The target is a HicA family toxin of a type II toxin-antitoxin system from Bacteroidota.

Target sequence: MVRHISNIPLTTFRKFLESKGLKIIRTRGGHEIWSRKDLHRPVVMQSHISPVPEFIVNQILKTIGSNREELGRFMNS

Starting antibody Fv, with its heavy chain (HC) and light chain (LC) each numbered sequentially: VH: EVQLQQSGAELVKPGASVKLSCTASGFTEELVMVHWVKQRPEKGLEWIGRIDFVDGWTKYDPKFQDKATITADTSSNTAYLQLSSLTSEDTAVYYCAGIDFLASSYWGQGTTLTVSS VL: DIQMTQSPASLSASVGETVTITCRASGNIDDSLAWYQQKQGKSPQLLVYNADSLDDGVPSRFSGSGSGTQYSLKINSLQPEDFGSYYCQHSFGSTVTFGGGTKLEIK

The predicted pose of the binder on its target:
Amino acid sequence: MVRHISNIPLTTFRKFLESKGLKIIRTRGGHEIWSRKDLHRPVVMQSHISPVPEFIVNQILKTIGSNREELGRFMNS
Amino acid sequence: EVQLQQSGAELVKPGASVKLSCTASGFTEELVMVHWVKQRPEKGLEWIGRIDFVDGWTKYDPKFQDKATITADTSSNTAYLQLSSLTSEDTAVYYCAGIDFLASSYWGQGTTLTVSS
Amino acid sequence: DIQMTQSPASLSASVGETVTITCRASGNIDDSLAWYQQKQGKSPQLLVYNADSLDDGVPSRFSGSGSGTQYSLKINSLQPEDFGSYYCQHSFGSTVTFGGGTKLEIK
Repeated sequence: MVRHISNIPLTTFRKFLESKGLKIIRTRGGHEIWSRKDLHRPVVMQSHISPVPEFIVNQILKTIGSNREELGRFMNS
Repeated sequence: EVQLQQSGAELVKPGASVKLSCTASGFTEELVMVHWVKQRPEKGLEWIGRIDFVDGWTKYDPKFQDKATITADTSSNTAYLQLSSLTSEDTAVYYCAGIDFLASSYWGQGTTLTVSS
Repeated sequence: DIQMTQSPASLSASVGETVTITCRASGNIDDSLAWYQQKQGKSPQLLVYNADSLDDGVPSRFSGSGSGTQYSLKINSLQPEDFGSYYCQHSFGSTVTFGGGTKLEIK
């Protein structure tokens, strides 16, 4: 059973973050900073790197309380 | 050098209130979030709550919901912790922990609060 | 609320040894687990977040691992500056909870 989606385009990942209720709060120096009211730390990623590195996807999913299954469902919708 | 500067030590009587401060200085990066943490002597760390600087949203540990009030003044990069109806159980060191917009974290030096009759 | 049980409460070790500190959560915390170091008389400092992500500037001799309800911090080849107290912390759900701490002392 494959639950892992890889090689996530940056534009797709941004839409996923929006679907999880995140908003960009700052763009500076090639970085974009996303947040949501319940987070205990912000999400940081580079604004020009696509696909999003798999390590970064994993870190962000943990931070926002999501997982690869939710991401996979989003990408198939 | 990025520093979180906390207000000085306080000696207060039971029943009083106190307002502690935590200010970012020496850096151009703005704070996004500040957490407050309590540490009693010979005890571990206790999370009090946090505030985000974007929308002012707060969250508290239920144990502190009626004890603590966290506020922020984003124009001065300062967060505040107000503690009410002080008792000897509030005697502790209080730390702030800030997160900047690059997700780097910083800790203040701590403020010692002593509640004594 | 989810509680954290940290063990051991204290640990004696020599410079050059490898040590492991563990935390168990009373429920699944989905890797929302951090490790902090607090040296005597100093404020805590973040070492690891999201269970296995090293904070910037933390030496590679530190590593975090685990999933679900069981997590560990490993310190390879202890250095003199590593002695102090260590705390795990979950940030799952609406609150943040610290473990009871581990005091790491020189043998």

All structures and outcomes described here come from computational prediction rather than measurement.

The first trial, HC p.Phe101Tyr in CDR-H3, ranks about level with the starting design, which remains the parent, meaning the best design so far. The phenylalanine lies against target Arg26, Arg28 and Ile33. Tyrosine, with its added hydroxyl, keeps only the Arg28 contact, at no evident cost.

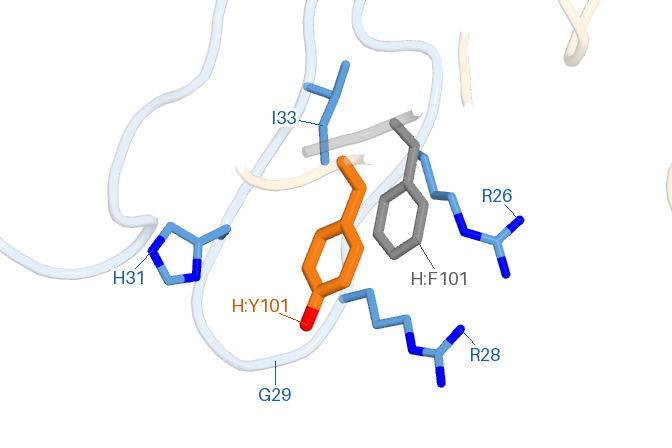
HC p.Phe101Tyr beside target Arg26, Arg28, His31 and Ile33, with the old side chain gray, the new one orange and target residues blue. The close-ups each come from a single predicted structure, whose polar contacts are dashed; the description keeps to bonds found in a majority of the models.

In CDR-H1, HC p.Glu30Asp leaves the prediction essentially unchanged and is not kept. The glutamate forms a salt bridge with target Arg26, and the shorter aspartate pairs with both Arg26 and Arg28. Either acid suits this basic patch, but the wider pairing brings no advantage.

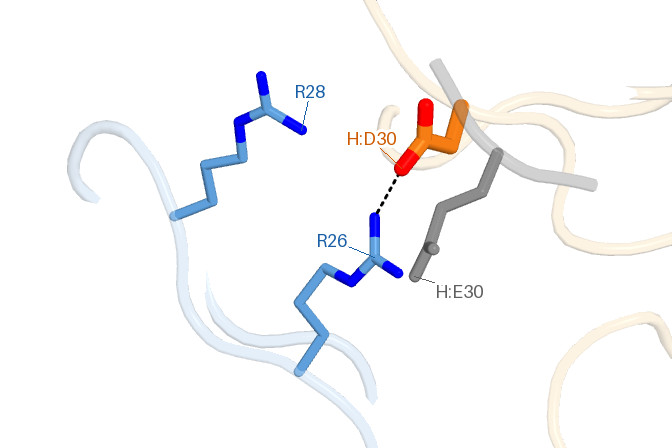
HC p.Glu30Asp with target Arg26 and Arg28.

The CDR-L3 swap LC p.Phe92Tyr also ties with the parent, which stays in place. Neither ring makes a lasting contact with the target, so the hydroxyl presumably has nothing to engage.

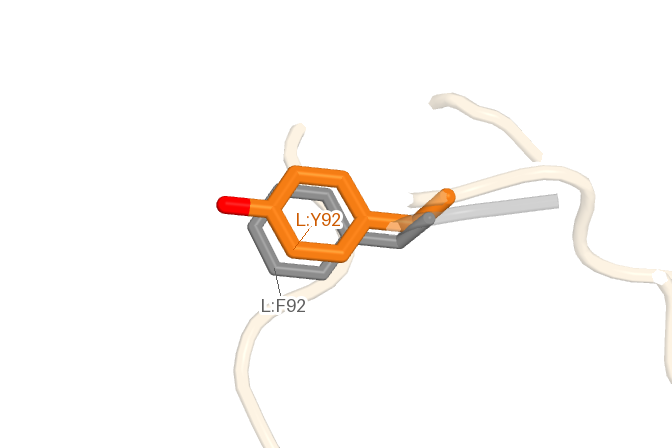
LC p.Phe92Tyr, with no target residue near enough to draw.

Back in CDR-H1, HC p.Glu30Tyr ranks about the same and is set aside. The salt bridge to target Arg26 disappears, and the tyrosine finds no stable partner. Taken with the aspartate result, this suggests that the charge pair contributes little, as is common where water competes for charged groups.

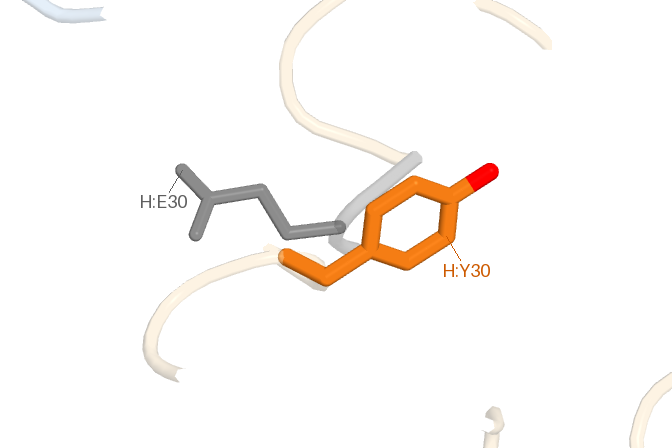
HC p.Glu30Tyr, with the old binder laid onto the new pose and no target residue within drawing range.

The framework swap LC p.Tyr49Phe makes no appreciable difference, and the parent stands. Removing the hydroxyl removes a hydrogen bond to target Gln59, leaving the ring only grazing that residue. This bond too appears dispensable.

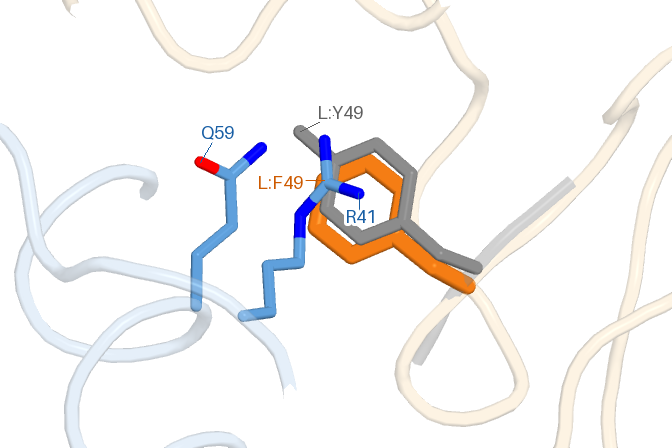
LC p.Tyr49Phe with target Arg41 and Gln59.

In CDR-H2, HC p.Trp57Gln is predicted to weaken binding and is discarded. The tryptophan rests against target Lys37, and a broad indole is well suited to the long aliphatic stem of a lysine. Loss of that surface is a plausible cause, although the variant is placed too uncertainly to tell what the glutamine does.

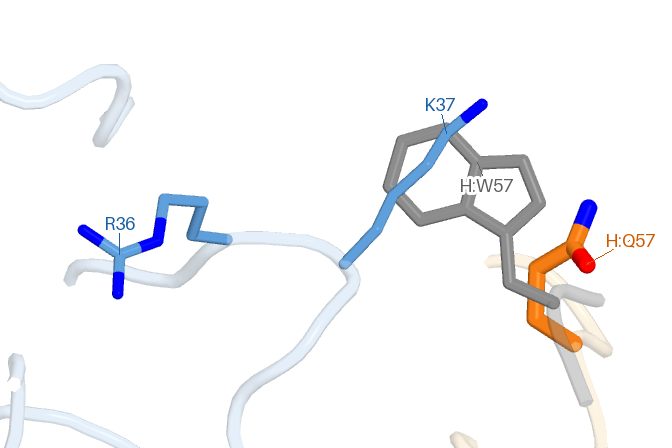
HC p.Trp57Gln with target Arg36 and Lys37.

The combination HC p.His35Leu/p.Arg50Asn/p.Asp52Gly comes out behind in the prediction and is dropped. In the parent, HC His35 of CDR-H1 lies against target His40 and hydrogen bonds to its backbone. In CDR-H2, HC Arg50 bonds to the backbone of target Lys37, while HC Asp52 has no consistent partner. The variant has no reliable modelled position. Leucine cannot form a side-chain hydrogen bond and asparagine lacks arginine's reach, so the grip on this target loop may suffer, but no single swap can be blamed.

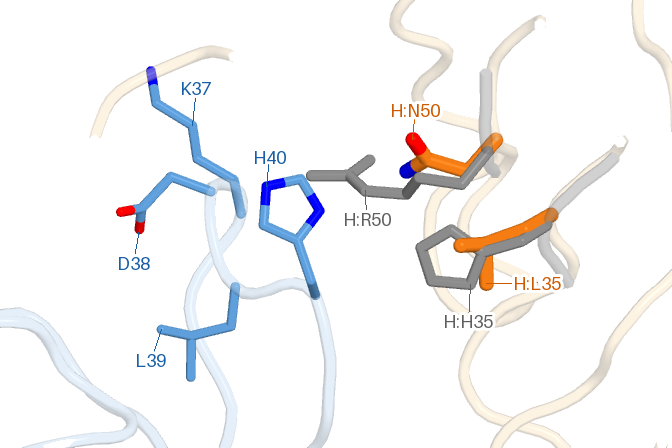
HC p.His35Leu/p.Arg50Asn with target Lys37, Asp38, Leu39 and His40, the variant laid onto the parent's pose.

With LC p.Asp31Gly in CDR-L1, the ranking holds steady and the parent is retained. The aspartate lies alongside target Lys62 and forms a salt bridge with it. Glycine gives up both interactions without evident penalty, so this charge pair also seems optional.

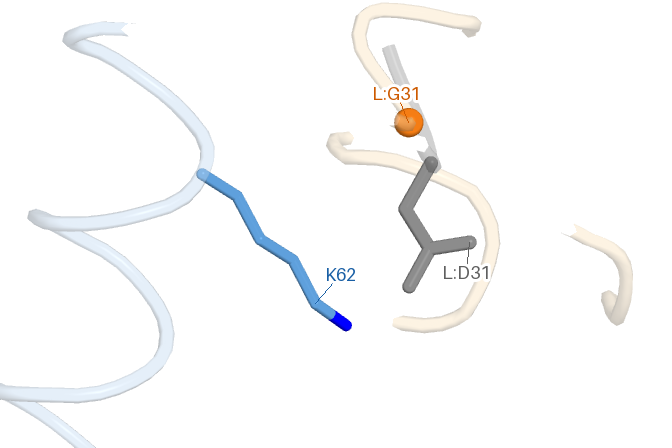
LC p.Asp31Gly with target Lys62.

The CDR-H2 swap HC p.Asp55Lys ranks better and becomes the parent. Whereas the aspartate has no settled contact, the lysine leans on target Ile25, and elsewhere HC Phe101 gains contact with target His31. The benefit may come from the longer side chain, whose methylene groups can cover a hydrophobic strand residue.

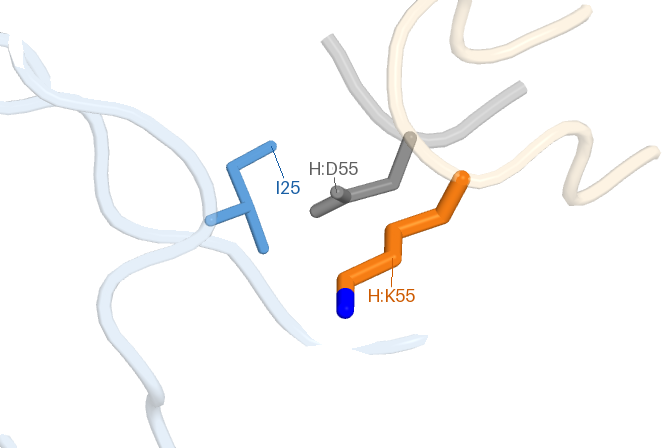
HC p.Asp55Lys with target Ile25, the old binder laid onto the new pose.

On this new parent, HC p.Met33Phe in CDR-H1 ranks worse and is rejected. The methionine fits against target His40 and Arg41, whereas the phenylalanine variant cannot be positioned with confidence. A rigid ring may be unable to occupy a space to which a flexible chain adapts.

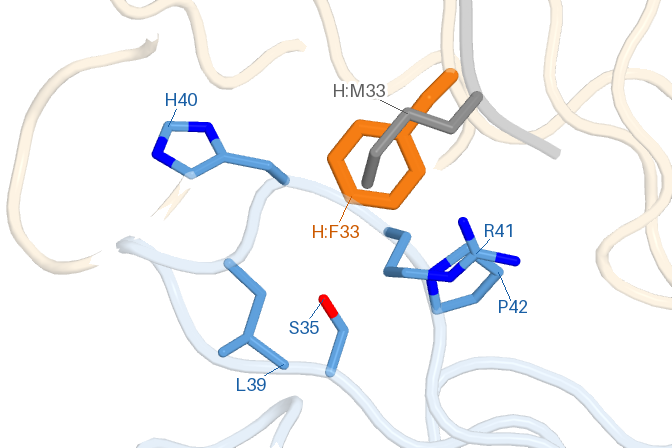
HC p.Met33Phe with target Ser35, Leu39, His40, Arg41 and Pro42.

In CDR-H3, HC p.Phe101Met comes out even and is not adopted. The phenylalanine here touches target Arg26, Arg28, His31 and Ile33, and methionine retains Arg28 and Ile33. An aromatic ring thus appears unnecessary for covering this strand surface.

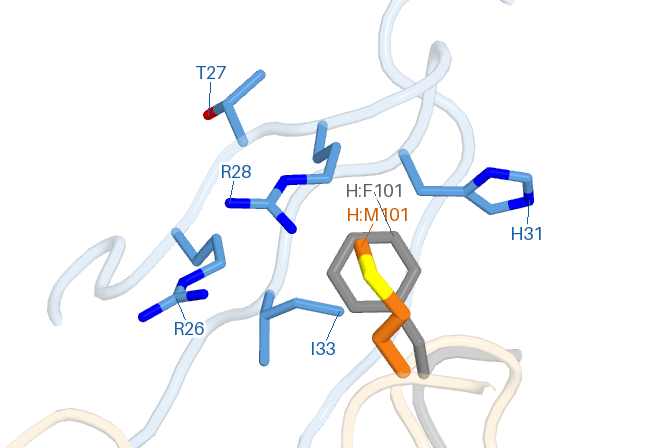
HC p.Phe101Met with target Arg26, Arg28, His31 and Ile33.

The CDR-L1 swap LC p.Asp30Lys is predicted to strengthen binding and is carried forward. The aspartate makes no persistent contact, and the lysine only brushes target Gly65. So faint a contact does not explain the gain.

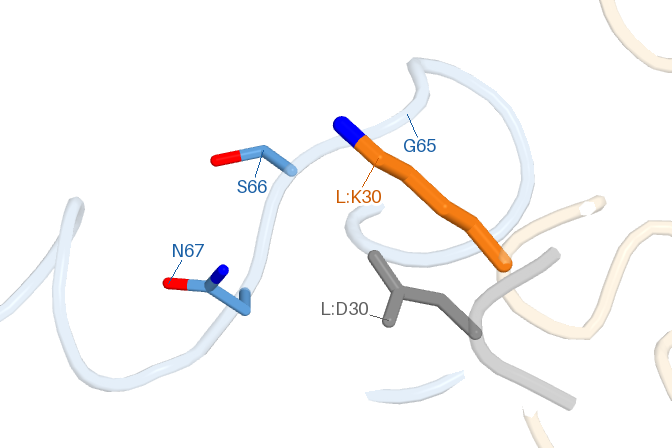
LC p.Asp30Lys with target Gly65, Ser66 and Asn67.

In CDR-L3, LC p.Ser94Gly falls behind the parent in the prediction, so serine stays. The serine only skims target His40, and the glycine only skims target Asp38. The larger changes lie nearby: target His40 loses its packing with HC Trp47 and LC Val96 and its hydrogen bond to the LC Gly93 backbone, though it gains a bond to LC Ser91. Glycine's flexibility may loosen the loop that helps cradle this histidine.

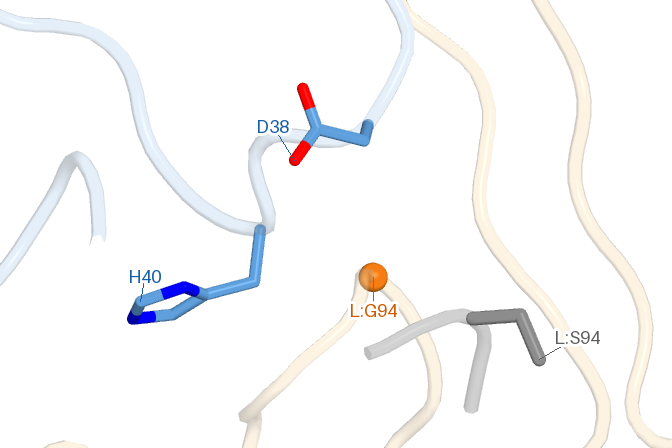
LC p.Ser94Gly with target Asp38 and His40.

The CDR-H3 swap HC p.Ala103Asn comes out ahead in the prediction and enters the parent. Alanine already contacts target Val44 and bonds through its backbone to target Arg41. Asparagine preserves both interactions and adds a side-chain hydrogen bond to that arginine, which also gains a bond from HC Ser105. The improvement probably reflects better satisfaction of the arginine, a residue rich in hydrogen bond donors.

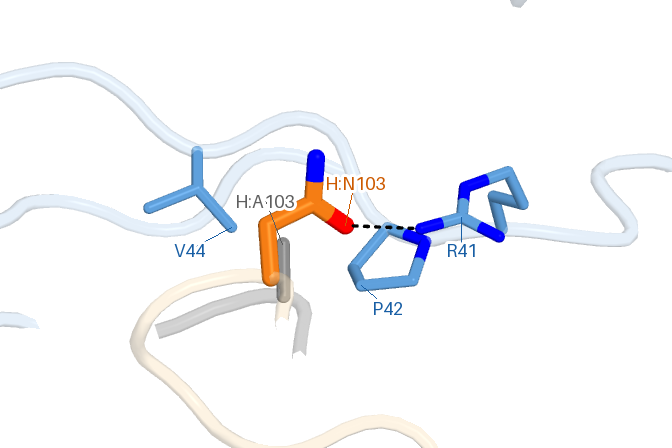
HC p.Ala103Asn with target Arg41, Pro42 and Val44.

The combined trial HC p.Phe101Tyr/HC p.Ser105Glu/LC p.Val96Leu ranks on a par with the parent and goes no further. In CDR-H3, tyrosine keeps the phenylalanine's contacts with target Arg28 and Ile33, and glutamate replaces the serine's hydrogen bond to target Arg41 with a salt bridge. In CDR-L3, leucine meets target His40 as valine does. Meanwhile HC Asn103 loses contact with target Val44. Gains and losses may cancel, or each swap may be neutral.

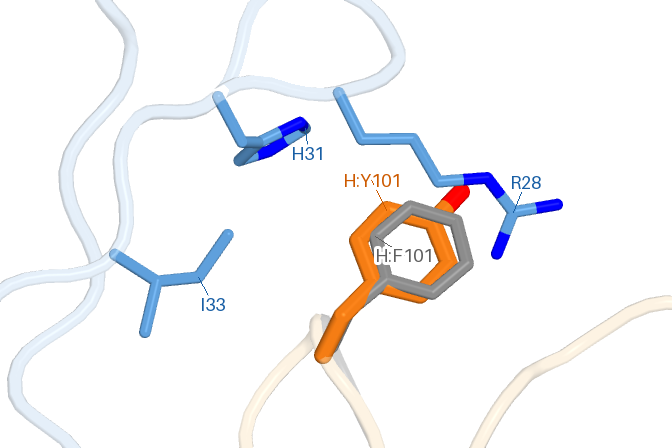
HC p.Phe101Tyr with target Arg28, His31 and Ile33.

A related set, HC p.Val54Met/p.Phe101Tyr/p.Ser105Asp, is predicted to strengthen binding, and all three swaps are kept. Methionine in CDR-H2 takes over valine's contact with target Ile25, tyrosine again covers target Arg28 and Ile33, and aspartate turns the hydrogen bond to target Arg41 into a salt bridge. HC Asp52 also gains a hydrogen bond to target Ser35. Since tyrosine alone is neutral in the starting design, the longer hydrophobe or the compact acid may matter more, but neither is tested separately.

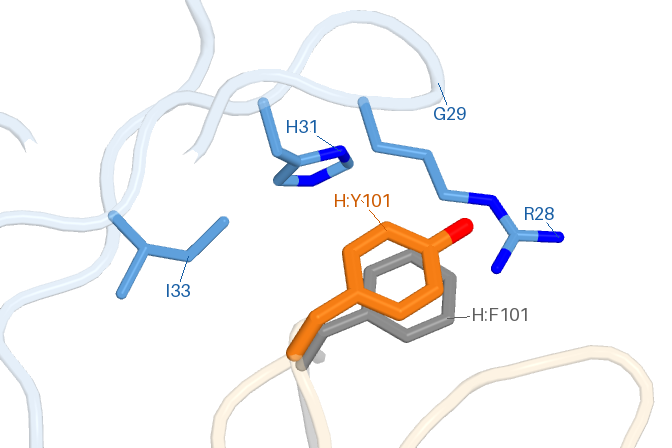
HC p.Phe101Tyr with target Arg28, Gly29, His31 and Ile33.

In CDR-H1, HC p.Thr28Val has no clear effect on the ranking and is left out. The threonine's backbone hydrogen bonds to target Arg28, whereas valine holds no regular contact. HC Glu29 picks up a salt bridge with the same arginine, which may compensate.

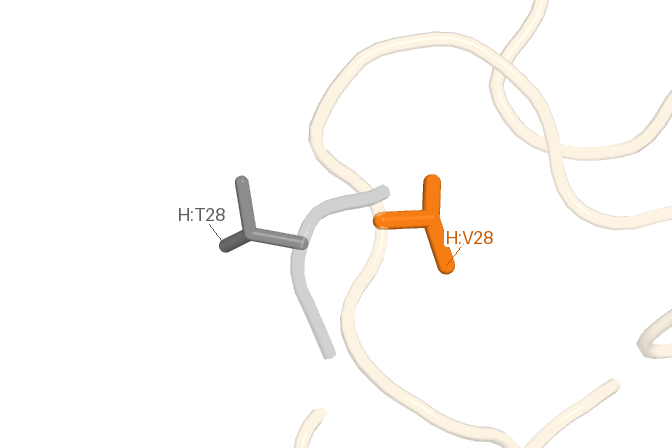
HC p.Thr28Val, with the old binder laid onto the new pose and no target residue close enough to show.

The CDR-H2 swap HC p.Lys55Glu ranks much like the parent, so lysine remains. Glutamate keeps the contact with target Ile25 and adds a salt bridge to target Lys23, which HC Trp57 now also touches. That opposite charges fare alike suggests that reaching the isoleucine matters more here than the sign of the charge.

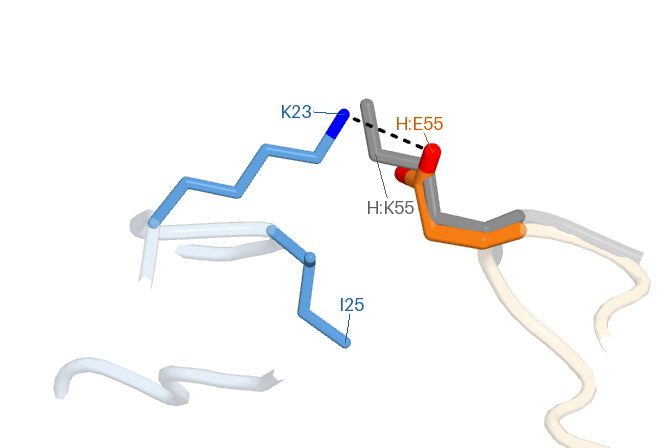
HC p.Lys55Glu with target Lys23 and Ile25.

The best design overall carries HC p.Val54Met/p.Asp55Lys/p.Phe101Tyr/p.Ala103Asn/p.Ser105Asp and LC p.Asp30Lys. It ranks far better than the starting design, and its interface is predicted with moderate confidence.

Final sequence: VH: EVQLQQSGAELVKPGASVKLSCTASGFTEELVMVHWVKQRPEKGLEWIGRIDFMKGWTKYDPKFQDKATITADTSSNTAYLQLSSLTSEDTAVYYCAGIDYLNSDYWGQGTTLTVSS VL: DIQMTQSPASLSASVGETVTITCRASGNIKDSLAWYQQKQGKSPQLLVYNADSLDDGVPSRFSGSGSGTQYSLKINSLQPEDFGSYYCQHSFGSTVTFGGGTKLEIK

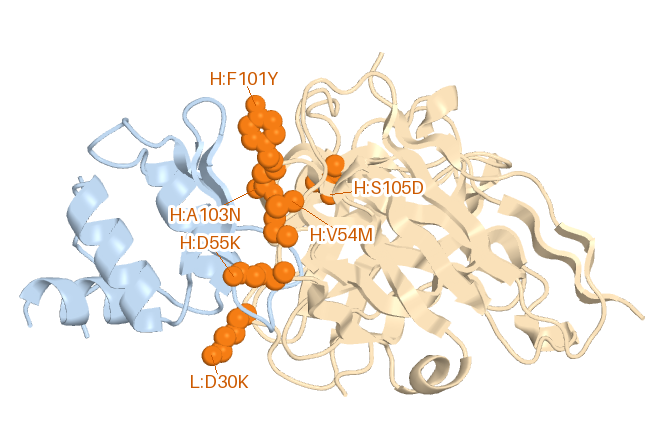
The whole final complex, with the target pale blue, the binder pale orange and side chains that differ from the start as orange spheres.

The predictions favor a binder that holds the target loop from Lys37 to Pro42 closely. Target His40 is enclosed by HC Met33, His35 and Trp47 together with LC Ser91, Gly93 and Val96, while HC Arg50 bonds to the loop's backbone and HC Trp57 offers target Lys37 a large aromatic face. Around target Arg41, the favored arrangement combines packing from HC Ile99 with an amide at HC 103 and, as part of a combined change, aspartate at HC 105. Beyond this loop, the predictions prefer a side chain at HC 55 long enough to reach target Ile25, beside a hydrophobe at HC 54. They also prefer lysine to aspartate at LC 30, for reasons that remain unclear.

Phenylalanine, tyrosine and methionine all serve at HC 101, and the polar contacts of HC Glu30, LC Asp31 and LC Tyr49 can each be lost with little predicted effect. The changes to avoid cluster around the central target loop: phenylalanine in place of the flexible HC Met33, glutamine in place of HC Trp57, glycine at LC 94, and the joint replacement of HC His35, Arg50 and Asp52 by leucine, asparagine and glycine.